Student: The target is the citrate lyase acyl carrier protein from Phytoplasma: MINNNKSNPIIKRAFCGSLNSSDCLVTIEPNLADIIQIFIQSPFEKQFGEQMRTLTLKILKDNNVTSCKVLIQDQGALEIVLKSRILVALERSKS

The starting nanobody, numbered sequentially along its chain, is: EVQLVESGGGLVQPGGSLRLSCTTSTSSFSRYIMGWYRQAPGKQRELVASIGDDGNAYYADSMKGRFTISRDNARNTVFLEMNNLTTEDTAVYYCNAKLELDPDEQYEYWGQGTQVTVSS

This is the structural model for those sequences.
């Protein structure tokens, strides 16, 4: 069985976090395009956007995710906060 | 159960403006993260704007400067002001509400959507 969001019923839309200062809101959902798409909205995207994208992709690949849409709405989250929000949202997206 | 009721959609010419409203049935509205999404025919649903419980707003890049999200907690209402509309803004617009009470209790609700059509 190929582990991807289209063929795996345990993957559903889920979120974790908030839009508060020093936090981020991470939303994960199935992707019709059958690829990983990562969208980052952050006042610090120019400085840290590639680091956030690389971290997010690593977490998804380490968890055998081959297809999803991830939206990160960042309000200045530290890396450890972003990691936590991604991991929890990912856990919630699997039944 | 939370109900979200959108209004304000319709037909408008390019360059025109619309104001969308979404009213909720919950007394805890001020704790929700509110948002607007849209879905054009044959496309994936996409974020338009979100507004947090503290009033911080976020916008998708394609909406830069044309759209404004706001909330009126006293009336349990979130708004989307849309200006300088183009045919590419034609879509069904959905109200979204997210609430996390604790790590094991999260809720997300969607409205039924309101059609926005931009054509000459």
């Amino acid at each position: 069985m190929i582990n991807n969001n289209k063929s795996n019923p345990i993957i559903k839309r889920a979120f974790c976090g908030s839009l508060n200062s020093s936090d981020c809101l991470v939303t994960i959902e199935p992707n019709l395009a059958d690829i990983i798409q990562i969208f980052i909205q952050s006042p610090f995207e120019k400085q840290f956007g590639e680091q956030m994208r690389t971290l997010t992709l690593k977490i998804l690949k380490d968890n055998n995710v081959t297809s999803c849409k991830v939206l990160i709405q960042d309000q200045g989250a530290l890396e450890i906060v972003l990691k936590s929000r991604i991991l929890v949202a990912l856990e919630r997206s699997k039944s | 159960e939370v109900q979200l009721v959108e209004s304000g959609g319709g037909l408008v010419q390019p360059g025109g403006s619309l104001r969308l409203s979404c009213t909720t049935s919950t007394s805890s509205f001020s704790r929700y993260i509110m948002g607007w999404y849209r879905q054009a025919p044959g496309k994936q649903r996409e974020l338009v704007a979100s507004i947090g419980d503290d009033g911080n707003a976020y916008y998708a890049d394609s909406m830069k400067g044309r759209f404004t999200i706001s909330r009126d907690n006293a009336r349990n209402t979130v708004f989307l002001e849309m200006n300088n509309l183009t045919t590419e803004d034609t879509a069904v617009y959905y109200c979204n509400a997210k609430l996390e009470l604790d790590p094991d209790e999260q809720y997300e609700y969607w409205g039924q959507g309101t059609q926005v059509t931009v054509s000459s």

Tutor: All structures and binding outcomes here are computed predictions, not assay measurements.

Student: What do Q106E and E108D do in the binder's CDR3?

Tutor: They are predicted to weaken binding greatly, so the start remains the working design. Gln106 originally rests against the target's Phe15 and Arg92, hydrogen-bonding to the latter, while Glu108 forms a salt bridge with target Arg13. The variant has no reliable placement. Aspartate may be too short for that bridge, though either replacement could be responsible.

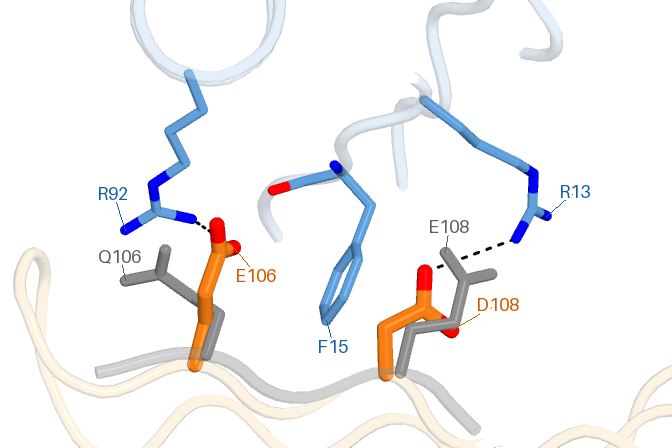
Q106E and E108D near target Arg13, Phe15 and Arg92, with old side chains gray, new ones orange and target residues blue. The close-ups each come from a single predicted structure, whose polar contacts are dashed; a bond that most other predictions lack is treated as absent in the text.

Student: What about K98L and Y107E, also in CDR3?

Tutor: This pair scores above the start and becomes the working design. Lys98 lies against target Phe15, but close to the similarly charged Arg13. Leucine keeps the ring contact without the charge, plausibly relieving repulsion. Position 107 only grazes Phe15 before and after, although the trial cannot separate the replacements.

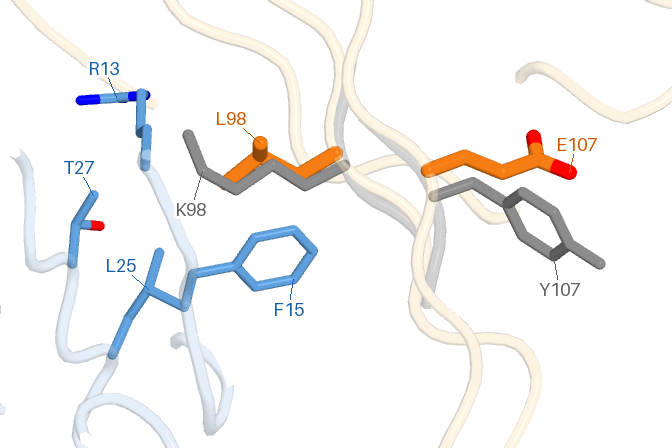
K98L and Y107E beside target Arg13, Phe15 and Leu25.

Student: And D53N in CDR2 with Q106E?

Tutor: Predicted binding is essentially unchanged, and neither is kept. Position 53 stays marginal to target Asn20. Glu106 trades a hydrogen bond to the target's Phe15 backbone for a salt bridge with Arg92. Glutamate therefore seems tolerable here, which casts suspicion on E108D in the first trial.

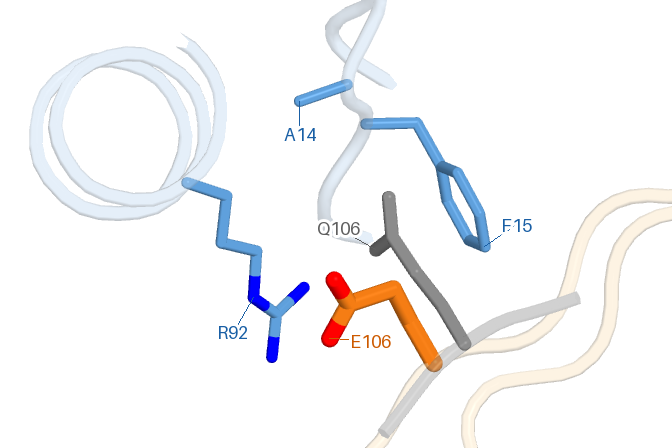
Q106E beside target Phe15 and Arg92.

Student: How do L99N and E108D fare in CDR3?

Tutor: The variant is much less likely to bind, by the model, and is dropped. No dependable pose emerges. Leu99 only skims target Phe15, so shortening the side chain that reaches Arg13 is the more obvious explanation.

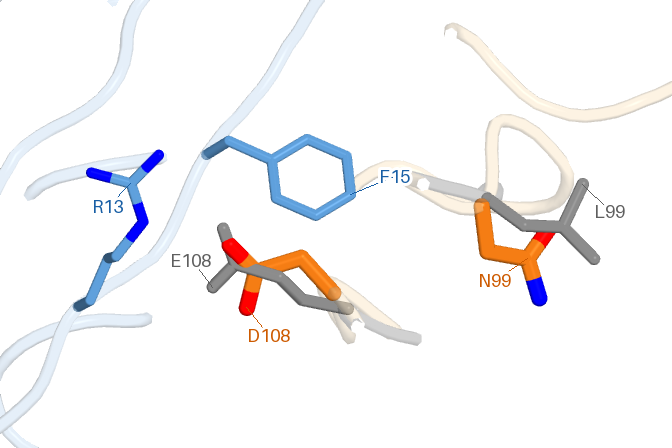
L99N and E108D overlaid on the earlier pose, near target Arg13 and Phe15.

Student: Suppose E108D comes with E107S.

Tutor: That scores far below the working design, again without a trustworthy pose. Glu107 contributes little direct contact. E108D has now accompanied three different replacements with the same result, suggesting that target Arg13 needs glutamate's reach, though E108D is never tested alone.

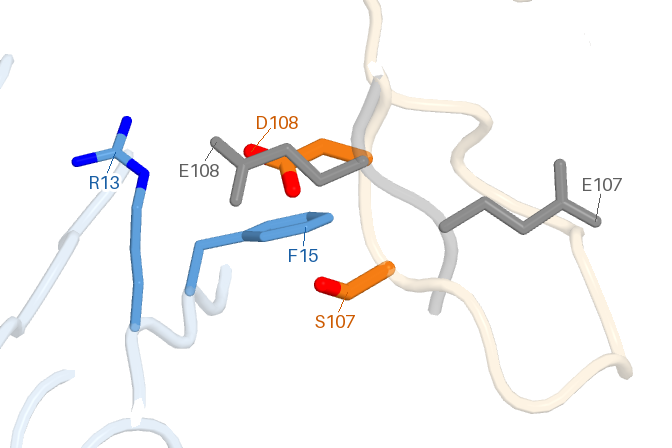
E107S and E108D overlaid on the earlier pose, near target Arg13 and Phe15.

Student: What happens with G52Y in CDR2 and L98I in CDR3?

Tutor: Binding is predicted to weaken sharply, and both are discarded. The model cannot place the variant convincingly. Gly52 sits at the edge of target Leu19, where a ring may crowd the interface. Isoleucine's branching could also alter the fit against Phe15.

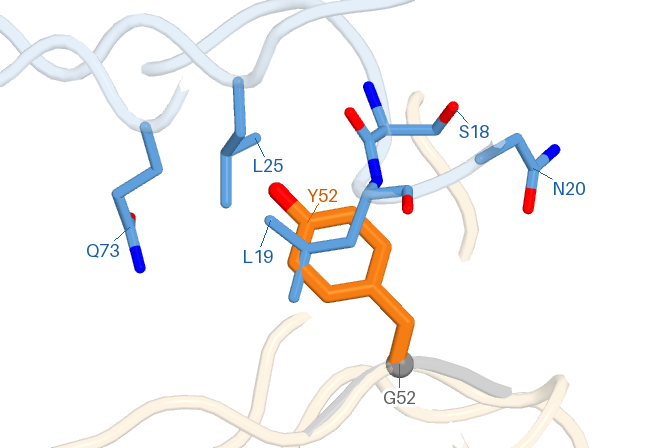
G52Y overlaid on the earlier pose, near target Ser18, Leu19 and Asn20.

Student: And L98V with P103Y, both in CDR3?

Tutor: This variant is predicted to bind more weakly and is not kept. Val98 still meets target Phe15. Pro103's backbone hydrogen bond to target Arg92 disappears, and tyrosine finds no lasting contact. However, binder Asp104 gains a salt bridge to Arg92, so the contacts do not clearly explain the decline.

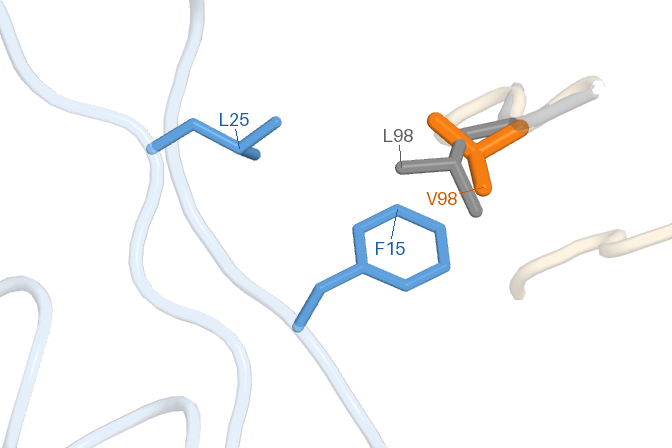
L98V beside target Phe15 and Leu25.

Student: What about Y58I in CDR2 with E107Y?

Tutor: Together they are predicted to strengthen binding greatly, giving a new working design. Tyr58 lies against the target's Leu19, Gln73 and Gln75, hydrogen-bonding to Gln75. Isoleucine keeps Leu19 and Gln73 but exchanges Gln75 for Gln41. Binder Tyr37 now meets target Leu71, and Leu98 reaches target Leu25, so a compact side chain may let the surfaces settle closer. The restored Tyr107 hardly contacts Phe15, but its share cannot be separated.

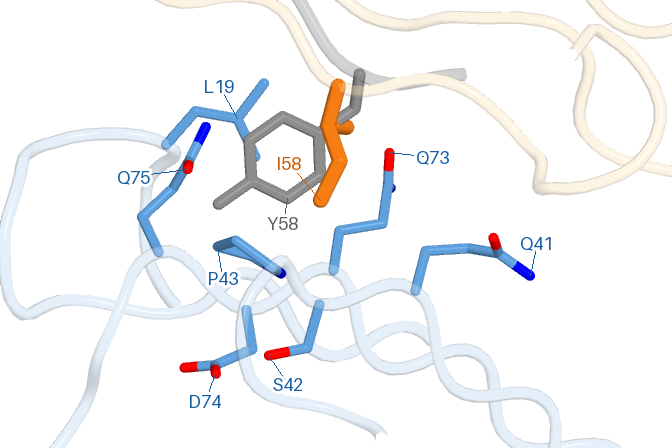
Y58I among target Leu19, Gln41, Gln73 and Gln75.

Student: How about I33Y in CDR1 with G52Q?

Tutor: They score far below the working design, which stands. Ile33 nestles against target Leu19 and Leu25. Tyrosine loses Leu19 while touching Ser18 and hydrogen-bonding to the Gly17 backbone. Gln52 adds hydrogen bonds to the target's Leu19 backbone and Asn20, but binder Leu98 loses Leu25. The new polar contacts apparently cannot repay the disturbed hydrophobic fit.

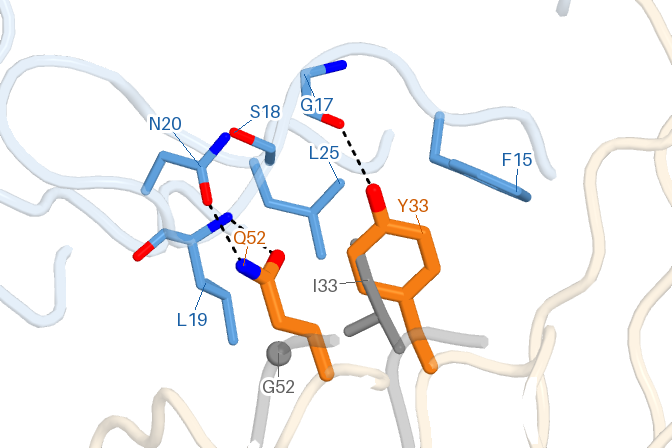
I33Y and G52Q near target Gly17, Leu19, Asn20 and Leu25.

Student: What do N56R in CDR2 and L98V do?

Tutor: The prediction hardly moves, so the working design stays. Asn56's hydrogen bond to the target's Leu19 backbone gives way to arginine lying along Asn20 and Ser21. Val98 retains Phe15 but loses Leu25. Either both replacements are tolerated or their effects cancel.

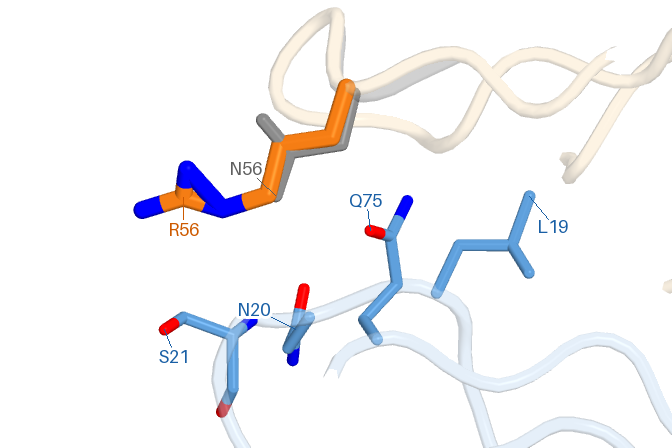
N56R near target Leu19, Asn20 and Ser21.

Student: And P103L with Y107L?

Tutor: They score level with the working design and are not adopted. Leu107, like tyrosine, only brushes target Phe15. Binder positions 103 and 106 lose their hold on target Arg92, while Asp104 forms a salt bridge to it, perhaps compensating. Pro103's hydrogen bond thus looks dispensable.

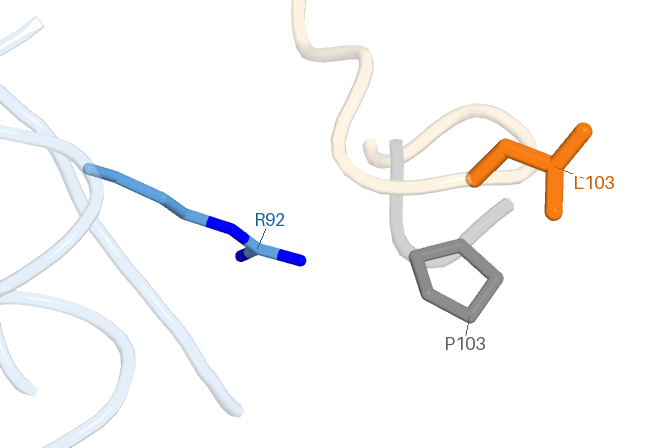
P103L near target Arg92.

Student: What comes of S50N in CDR2 with Q106W?

Tutor: The model makes this variant less likely to bind, and it is set aside. Asn50 preserves serine's hydrogen bond to target Gln73. Trp106 spreads over the target's Lys12, Ala14, Phe15 and Arg92, but loses the Arg92 hydrogen bond. Elsewhere, binder Ile33, Tyr37 and Leu47 slip off Leu19, Leu71 and Gln73 respectively. Added bulk may shift the whole binding face.

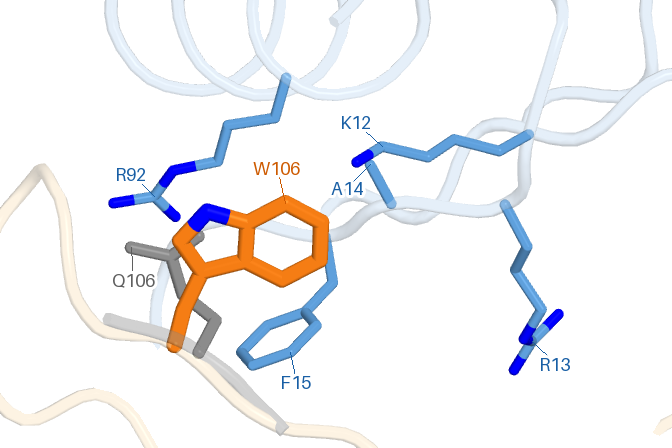
Q106W beside target Lys12, Ala14, Phe15 and Arg92.

Student: How do G52W and I58S fare?

Tutor: Much weaker binding is predicted, so neither carries forward. No credible pose remains. Tryptophan may crowd target Leu19, while serine lacks the nonpolar surface that Ile58 offers Leu19, Gln41 and Gln73.

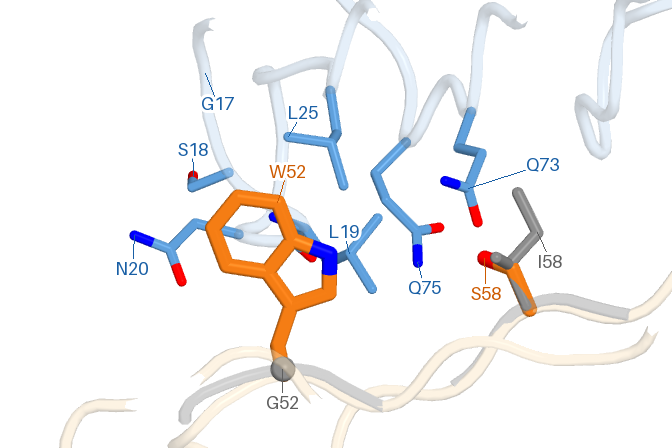
G52W and I58S overlaid on the earlier pose, near target Leu19, Asn20 and Gln73.

Student: What about I33T with D102N in CDR3?

Tutor: This pair falls far below the working design and is dropped. Thr33 leaves target Leu19 and Leu25 and merely grazes Arg13. Position 102 moves from the fringe of Arg92 to that of Gln37 and Phe39. The binder appears to shift, possibly because the smaller, polar threonine cannot hold the leucine patch.

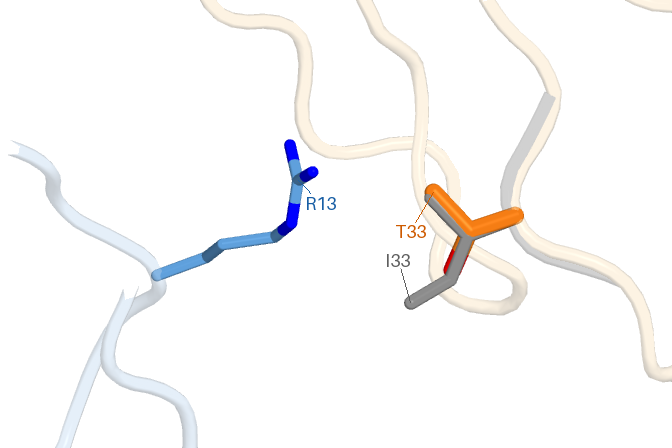
I33T near target Arg13, with the old binder overlaid on the new pose.

Student: And E100I with Y107R in CDR3?

Tutor: They are predicted to weaken binding severely, leaving the working design in place. The variant's position is uncertain. Isoleucine cannot form Glu100's salt bridge to target Arg92, and Arg107 adds positive charge to a loop facing target arginines. Either could contribute.

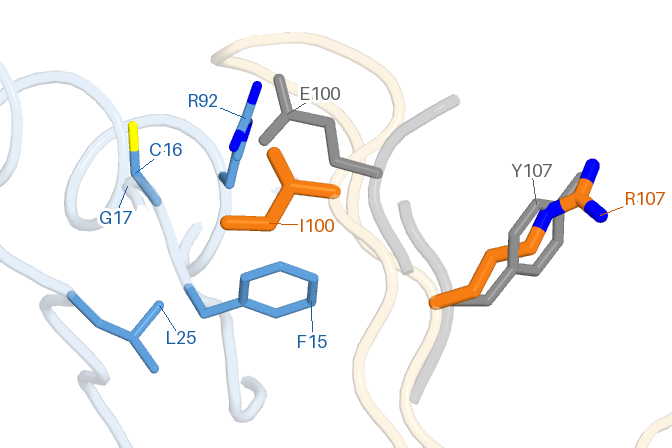
E100I and Y107R overlaid on the earlier pose, near target Phe15 and Arg92.

Student: What happens with S50Y and I58L?

Tutor: The variant is predicted to bind far more weakly and is not kept. It docks differently: Tyr50 meets target Phe15 and Leu25 instead of hydrogen-bonding to Gln73, and Leu58 abandons isoleucine's partners to skim Arg92. A ring may not fit serine's space, so this says little about Leu58 alone.

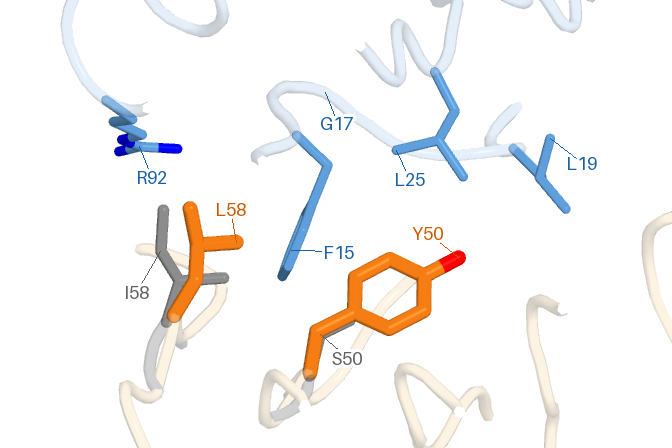
S50Y and I58L near target Phe15, Leu25 and Arg92, with the old binder overlaid on the new pose.

Student: Which design is best overall?

Tutor: The one from the Y58I and E107Y trial, which scores far above the start with a confidently modelled interface. Its net replacements are Y58I and K98L: EVQLVESGGGLVQPGGSLRLSCTTSTSSFSRYIMGWYRQAPGKQRELVASIGDDGNAIYADSMKGRFTISRDNARNTVFLEMNNLTTEDTAVYYCNALLELDPDEQYEYWGQGTQVTVSS

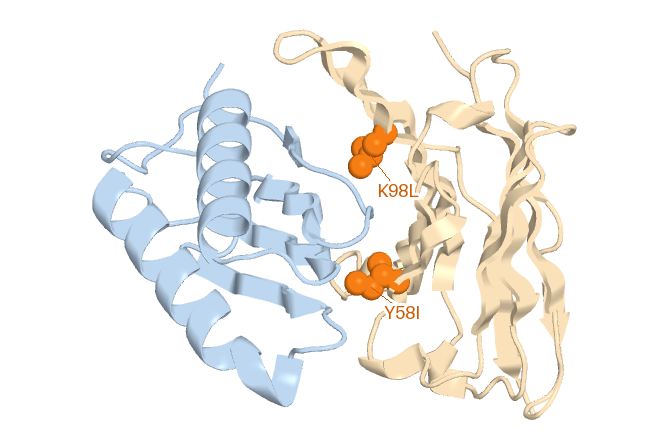
The final complex, with the target pale blue, the binder pale orange and side chains differing from the start as orange spheres.

Student: What does this target want from a binder?

Tutor: The predictions favor compact hydrophobic side chains, Ile33, Ile58 and Leu98, over the target's Phe15, Leu19 and Leu25, supported by framework Tyr37 and Leu47 against Leu71. They favor long acidic side chains at binder positions 100 and 108 for target Arg92 and Arg13, a small hydrogen-bonding residue at 50 for Gln73, and glycine at 52. Binder positions 53, 56, 103 and 107 appear more forgiving.

They disfavor shortening Glu108, removing Glu100's charge, placing positive charge near the target's arginines, enlarging positions 33, 50 or 52, and putting small polar residues at 33 or 58. Because replacements come in pairs, these preferences remain inferences.